User: The target is an EVE domain-containing protein from Desulfatiglans.

Target sequence: MMKRKPGDVILVYYQDAPAIYARIEAIEPDVKPGWCQVTLLFLSVPSQVVRWILRESYVDGEPFTMGGQAVRLEEVRAAPPATTSEGPAAENGEGRKGSARVIPFKKPT

Starting nanobody: QVQLVESGGGLVQAGGSLRLSCAASGRTIRNYNMAWFRQAPGKEREFVAAVNIFGGTNYADSVKGRFTISRDNAKNTVFLQMNSLKPEDTAVYYCAATRWPEGLSDPDNYAYWGQGTQVTVSS

In silico complex, binder last:
Amino acid sequence: MMKRKPGDVILVYYQDAPAIYARIEAIEPDVKPGWCQVTLLFLSVPSQVVRWILRESYVDGEPFTMGGQAVRLEEVRAAPPATTSEGPAAENGEGRKGSARVIPFKKPT
Amino acid sequence: QVQLVESGGGLVQAGGSLRLSCAASGRTIRNYNMAWFRQAPGKEREFVAAVNIFGGTNYADSVKGRFTISRDNAKNTVFLQMNSLKPEDTAVYYCAATRWPEGLSDPDNYAYWGQGTQVTVSS
């Protein structure tokens, strides 16, 4: 069962170094079972659409090689907002007492 | 579909150099792992070199240190610089393209092929 889906953002690692962010635009079955045609929007300037054929497990982050070179796709998660340490109620921000900077995620930049 | 056209082949003396070009059309090669293969008369098609979509390369042992594959995605072209040529390098050279990530030395993994360009190395 695949974890990744269209709309997800991933970071492509090449030879164990971060190389490029991409958004998954589509995942479609390939004629070969267990393989997908994956449409990625590479988030360069300008952005570029690429289509790879990958095993389902590679899309979910299993490392693979491409001409002997290591590649893997890592899920991109937002860093958690800075939060104060909390008792049971503190986190949801302005909750009952309006507490945390439930801080909308940061301004652009 | 990707169409591939090789050029730059010819007759060259042993020890000489040639540069092959592979012009692609129909689609950008940015999405493809690209390779050169060669076939001498009476022999099977053999792997020469590949360049992946990240620019990483790998080579057959018989050409390491003498041949350099490169790609120019803006010009939609792949090159093979061949130095220190030997009579054993005489073959038809084919450009090939695939979206498969693995097995780049296996010709069965390539979907698109050029018509080939002849390289003849005389001693």

None of these binders has been made or tested; all structures and binding effects are predictions.

I'm worried the first trial, I53P/E102P, might wreck binding. Should I be?

Advisor: Yes, binding is predicted to worsen greatly. In the starting design, binder I53 rests against target W52, and binder E102 hydrogen-bonds to target Y58. The variant has no reliable pose, perhaps because the prolines distort their loops. The start remains the baseline.

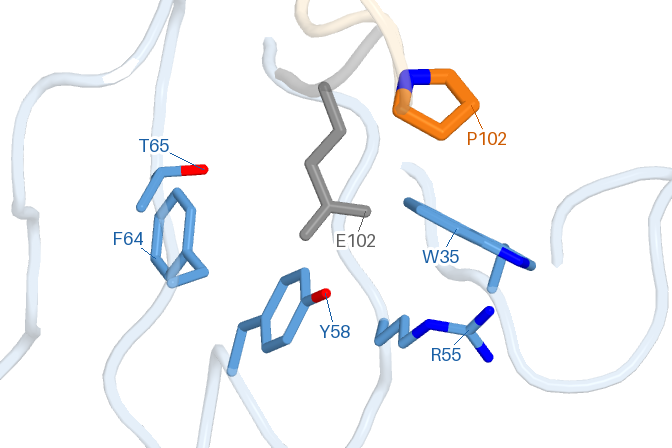
E102P overlaid on the earlier pose near target R55 and Y58, with the old side chain gray, the new orange and the target blue. In every panel, a dashed line is a polar contact in that particular model; the text follows the consensus of the predictions, so the two can differ.

User: Is N31F/N58D/P101D neutral for binding?

Advisor: No, it's predicted to be very detrimental. Binder N31 and N58 originally touch target V50 and G67, while binder P101 meets target W35, I53, L54 and F64. The variant cannot be placed confidently, but a charge in that hydrophobic patch is plausibly costly.

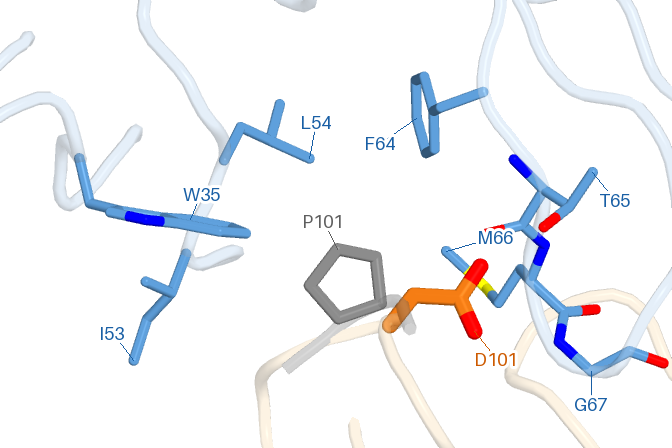
P101D overlaid on the earlier pose near target W35, L54 and F64.

User: Rate N31S/N52D/R99Y as positive, negative or null for affinity.

Advisor: Positive, by prediction, so it becomes the baseline. Binder Y99 still touches target R51 without arginine's like charge, which may help. Binder S31 keeps contact with target V50, binder D52 keeps the hydrogen bond to target Y14, and binder F54 gains target I20 and F42. No single change can take the credit.

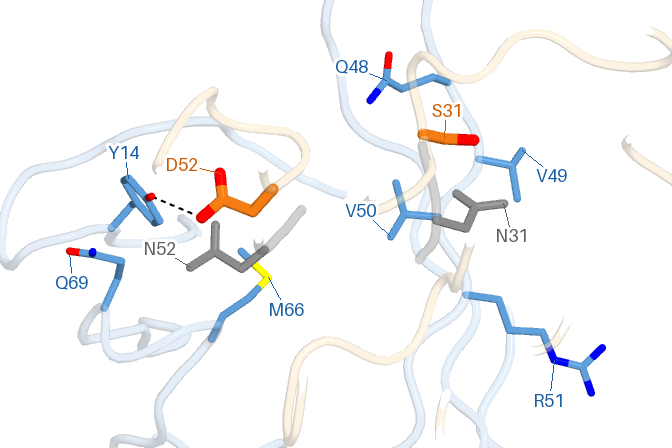
N52D and N31S with target Y14, V50 and M66.

User: Does I53V/P101I bind more tightly than the baseline?

Advisor: No, about as tightly in the prediction, so the baseline stays. Binder I101 keeps proline's hydrophobic partners. The smaller binder V53 loses target F42 and V50 and only grazes W52, while hydrogen bonds appear elsewhere.

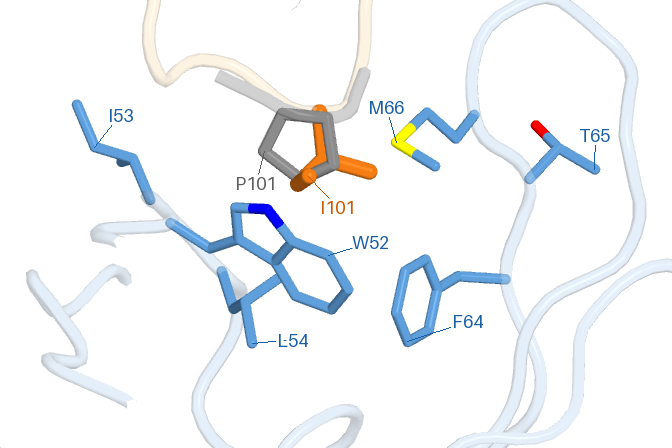
P101I with target W52, L54, F64 and M66.

User: Categorise S31Y/A111L: affinity-enhancing, reducing or neutral.

Advisor: Enhancing, as modelled, and both changes carry forward. Binder Y31 trades target V50 for broader packing against I20, F42, S44 and Q48, and hydrogen-bonds to S44. Binder position 111 has no stable contact either way, so its part is unclear.

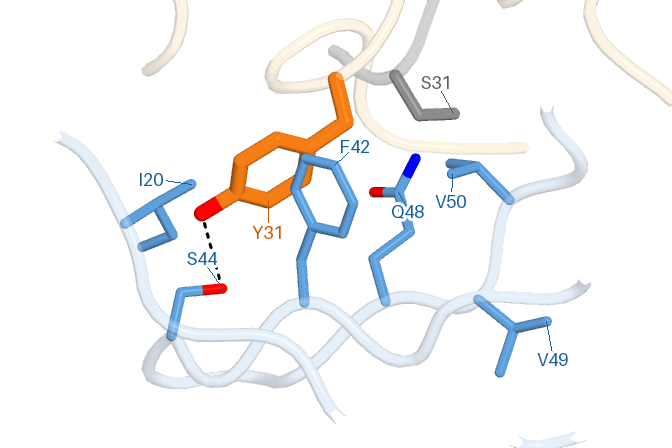
S31Y with target I20, F42, S44 and Q48.

User: Should I worry that Y31S/I53V/P101V might ruin binding?

Advisor: No, it's predicted to enhance it, and becomes the baseline. Binder P101 was touching only target W52 and F64; valine adds L54, Y58 and M66, plus a backbone hydrogen bond with target I53. Unlike proline, valine has a backbone NH to donate, which may contribute. Binder S31 returns to target V50, and binder V53 settles against target W52.

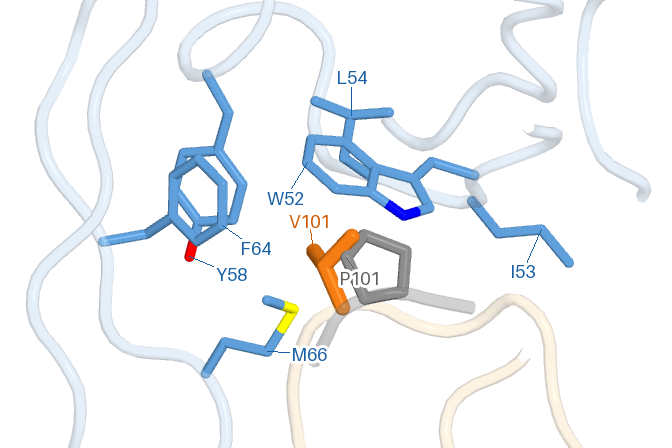
P101V near target I53, L54 and F64, with the old binder overlaid on the new pose.

User: Is V101S/L111A neutral as far as binding goes?

Advisor: No, it's computed to be strongly detrimental. Binder S101 hydrogen-bonds to the backbone of target I53 but packs only against F64, suggesting that serine is too small and polar here. Binder position 111 still makes no lasting contact.

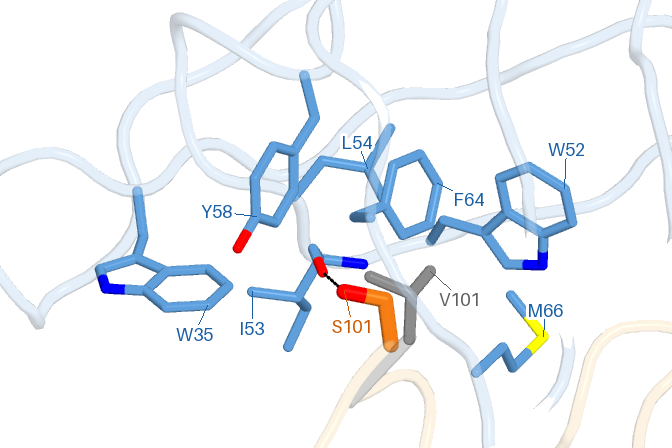
V101S with target W52, I53 and F64.

User: Is N33I/L111F positive, negative or null?

Advisor: Null, most likely, going by the prediction. Binder I33 firms up a glancing contact with target M66, and binder F111 reaches target I53. The extra packing brings no clear benefit, and neither change is kept.

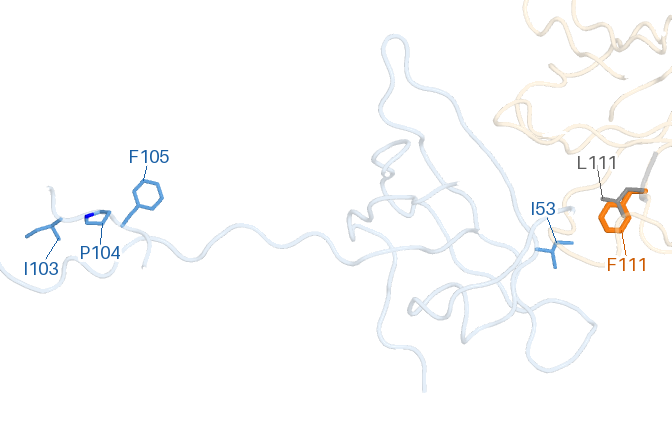
L111F with target I53, I103, P104 and F105.

User: Does D52Q/L111P bind more tightly than the baseline?

Advisor: No, far less tightly, as predicted. Binder Q52 still hydrogen-bonds to target Y14 but stops packing against it. Binder P111 has no stable contact, yet binder V101 loses its backbone bond and binder F54 loses target M66. Either change might be shifting the loops.

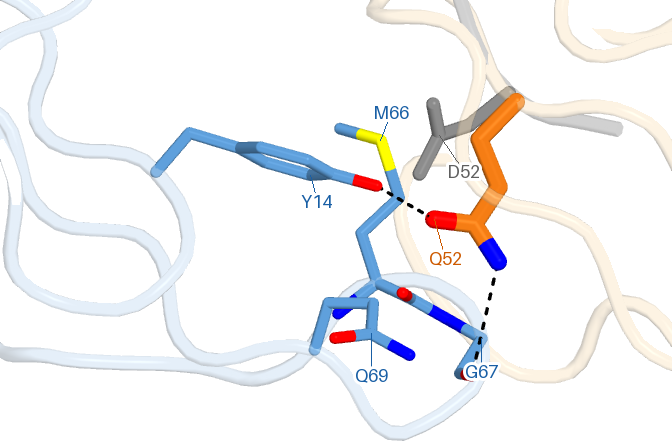
D52Q with target Y14, M66 and G67.

User: How would you categorise L104E/D108E for affinity?

Advisor: Neutral in the prediction, so it isn't kept. Binder E104 holds on to target G67 but loses M66, suggesting that leucine's contact there is dispensable. Binder position 108 has no steady partner before or after.

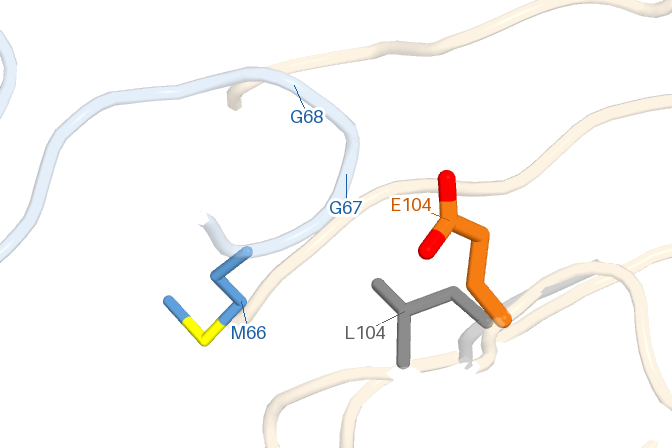
L104E with target M66, G67 and G68.

User: I'm worried D52Y/G55V/Y99L might spoil binding. Should I be?

Advisor: Yes, predicted binding falls sharply. Binder L99 keeps tyrosine's contacts, so suspicion falls on CDR2. There, Y52 loses target Y14 and M66, and although binder V55 gains a backbone bond to target Y14, binder G56 and T57 lose theirs to the target. Added bulk may displace the loop.

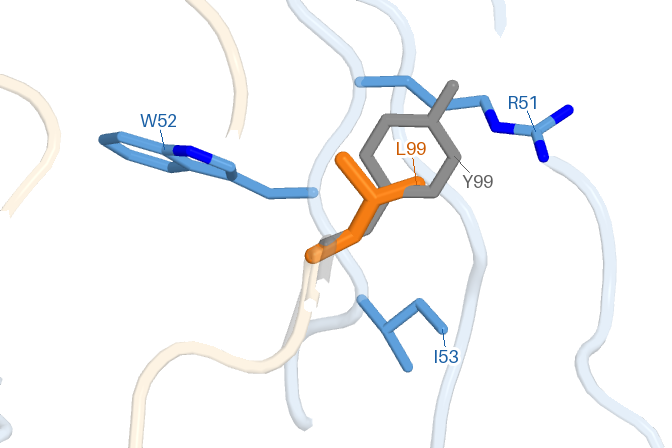
Y99L with target R51, W52 and I53.

User: Is Y99R/N109L a neutral change?

Advisor: No, it's predicted to be beneficial, and becomes the baseline. Binder R99 keeps target R51 and the backbone bond with target I53 but loses W52, while binder position 109 has no stable contact either way. The contacts don't explain this gain.

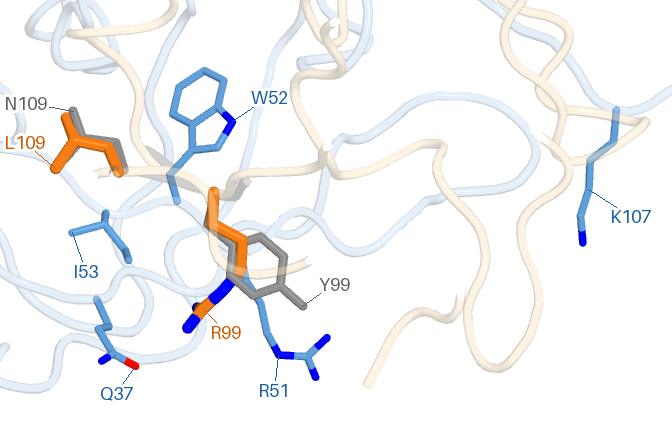
Y99R and N109L with target R51, I53 and K107.

User: Rate N33G/G56E for affinity.

Advisor: Strongly negative, as computed, with no dependable pose. In the baseline, binder N33 grazes target M66, and the backbone of binder G56 bonds to target Y14. That turn may need glycine's small size or flexibility.

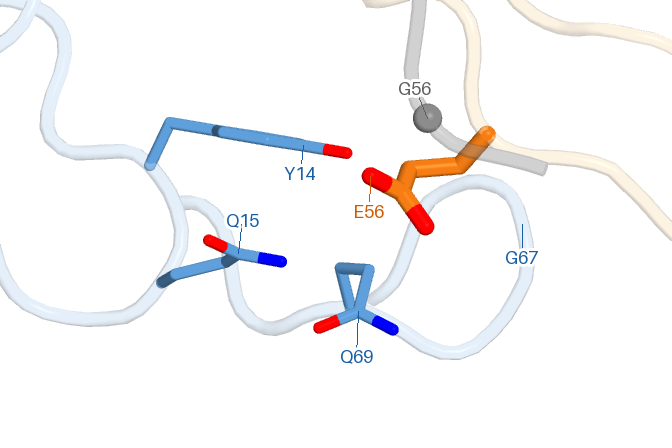
G56E with target Y14, Q15 and Q69.

User: Is V101Q/L104Y a tighter binder than the baseline?

Advisor: No, it's predicted to be much weaker. Binder Q101 keeps its backbone bond but stops packing against target I53 and Y58, and binder Y104 trades target M66 for G68. Polar glutamine probably suits the hydrophobic patch poorly, though tyrosine may share the blame.

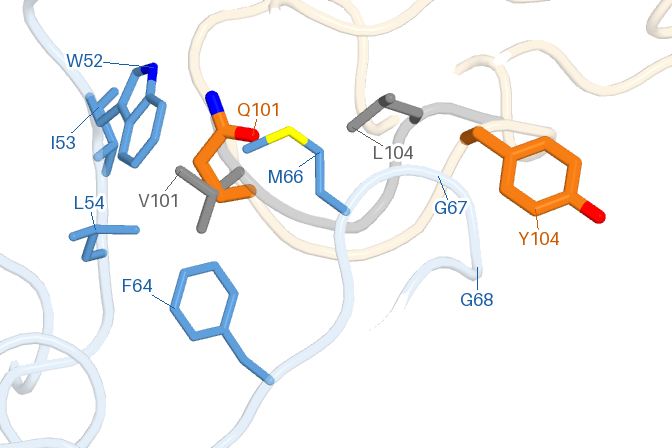
V101Q and L104Y with target I53, F64, M66 and G68.

User: Categorise S31R/N33D/D52Y: enhancing, reducing or neutral.

Advisor: Greatly reducing, by prediction. In the baseline these positions touch target V50, M66 and Y14, but the variant has no trustworthy pose to compare. D52Y again accompanies a loss, consistent with limited room beside target Y14.

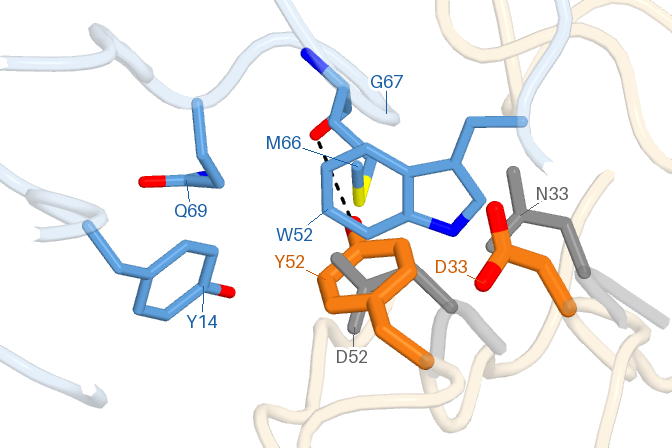
D52Y and N33D with target Y14, W52 and M66.

User: Should I be worried about R99Y/V101T?

Advisor: Yes, binding is predicted to worsen. Binder Y99 gains a hydrogen bond to target R51, but binder T101 loses target I53 and Y58, backbone bond included. Threonine is shaped like valine, so polarity may be the problem, though the changes aren't separated.

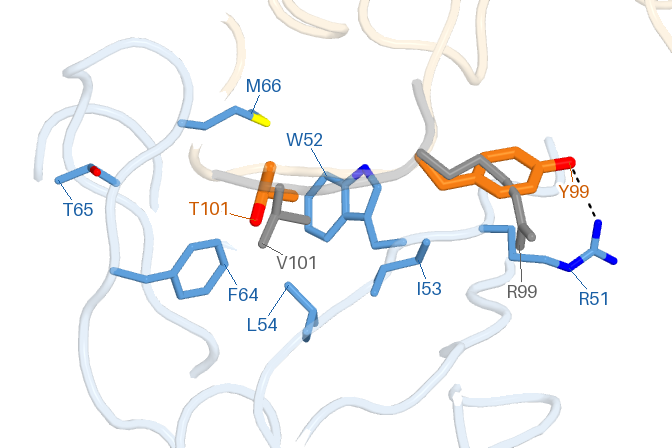
V101T and R99Y with target R51, I53 and F64.

User: Is N33S/F54V/L104Y neutral for binding?

Advisor: No, it's expected to be highly detrimental, and no convincing pose emerges. Binder F54 normally nestles among target V12, Y14, I20, F42, W52 and M66, a pocket that valine is probably too small to fill.

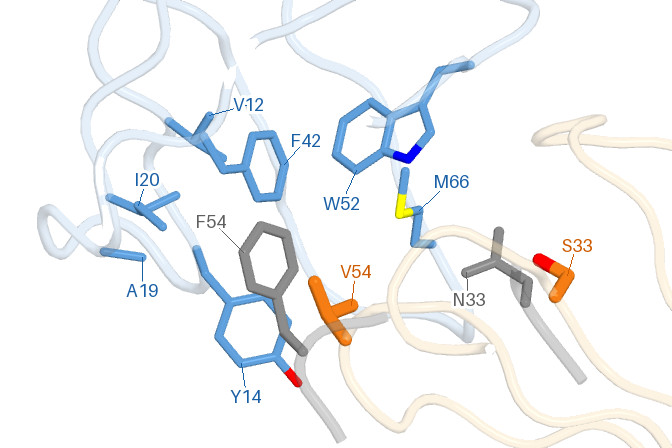
F54V and N33S with target Y14, F42, W52 and M66.

User: Positive, negative or null for D52R/R99K/E102L?

Advisor: Very negative in the prediction, with the pose left uncertain. Leucine cannot reproduce binder E102's salt bridge to target R55 or its hydrogen bond to Y58. Binder R52 also puts a long, positive side chain where a short acid met target Y14. Either could matter.

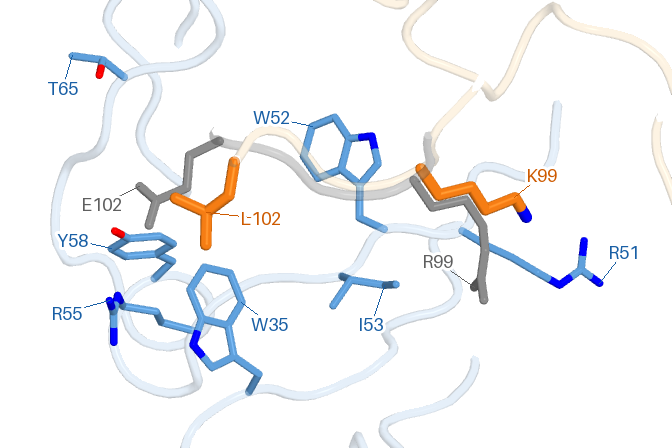
E102L and R99K overlaid on the earlier pose near target R51, R55 and Y58.

User: Does F54V/W100Y bind more tightly than the baseline?

Advisor: No, far less tightly, as modelled. Binder Y100 keeps tryptophan's partners and adds a hydrogen bond to target D30, but binder V54 retains only target Y14. The vacated pocket is the likelier cause.

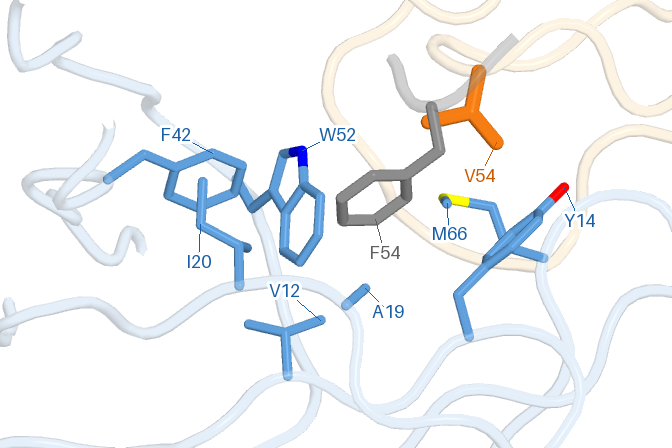
F54V with target V12, Y14, I20, F42 and W52.

User: Which design comes out best, and what does this target want?

Advisor: The best carries N31S/N52D/I53V/P101V/N109L/A111L and is predicted to bind far better than the start, with a confidently modelled interface.

Final sequence: QVQLVESGGGLVQAGGSLRLSCAASGRTIRSYNMAWFRQAPGKEREFVAAVDVFGGTNYADSVKGRFTISRDNAKNTVFLQMNSLKPEDTAVYYCAATRWVEGLSDPDLYLYWGQGTQVTVSS

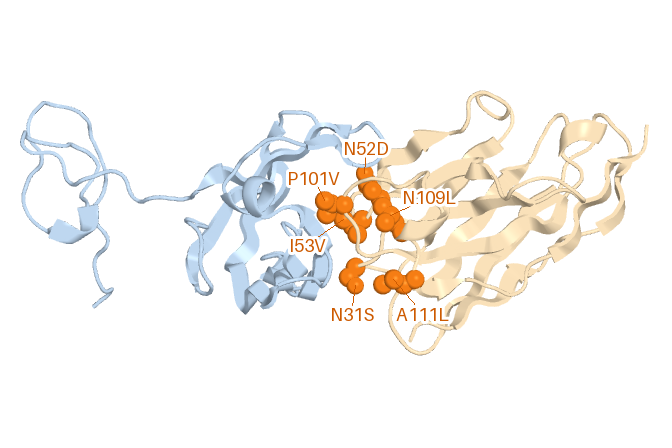
The final complex, target pale blue and binder pale orange, with side chains that differ from the start as orange spheres.

Because changes always come in groups, individual preferences are inferences. The predictions favor hydrophobic anchors on the binder: aromatic F54 in the pocket around target Y14, F42 and W52, and nonpolar V101 against target L54, Y58 and F64, its backbone bonded to target I53.

Around these, they favor the binder's short D52 and flexible G56 beside target Y14, an aromatic at binder position 100 against target W35, and acidic binder E102 facing target R55 and Y58. Binder positions 31, 99 and 104 appear more tolerant.

On the binder, the predictions argue against shrinking F54, putting polar side chains at 101, adding bulk at 52 or 56, removing the acid at 102, or introducing prolines into the binding loops.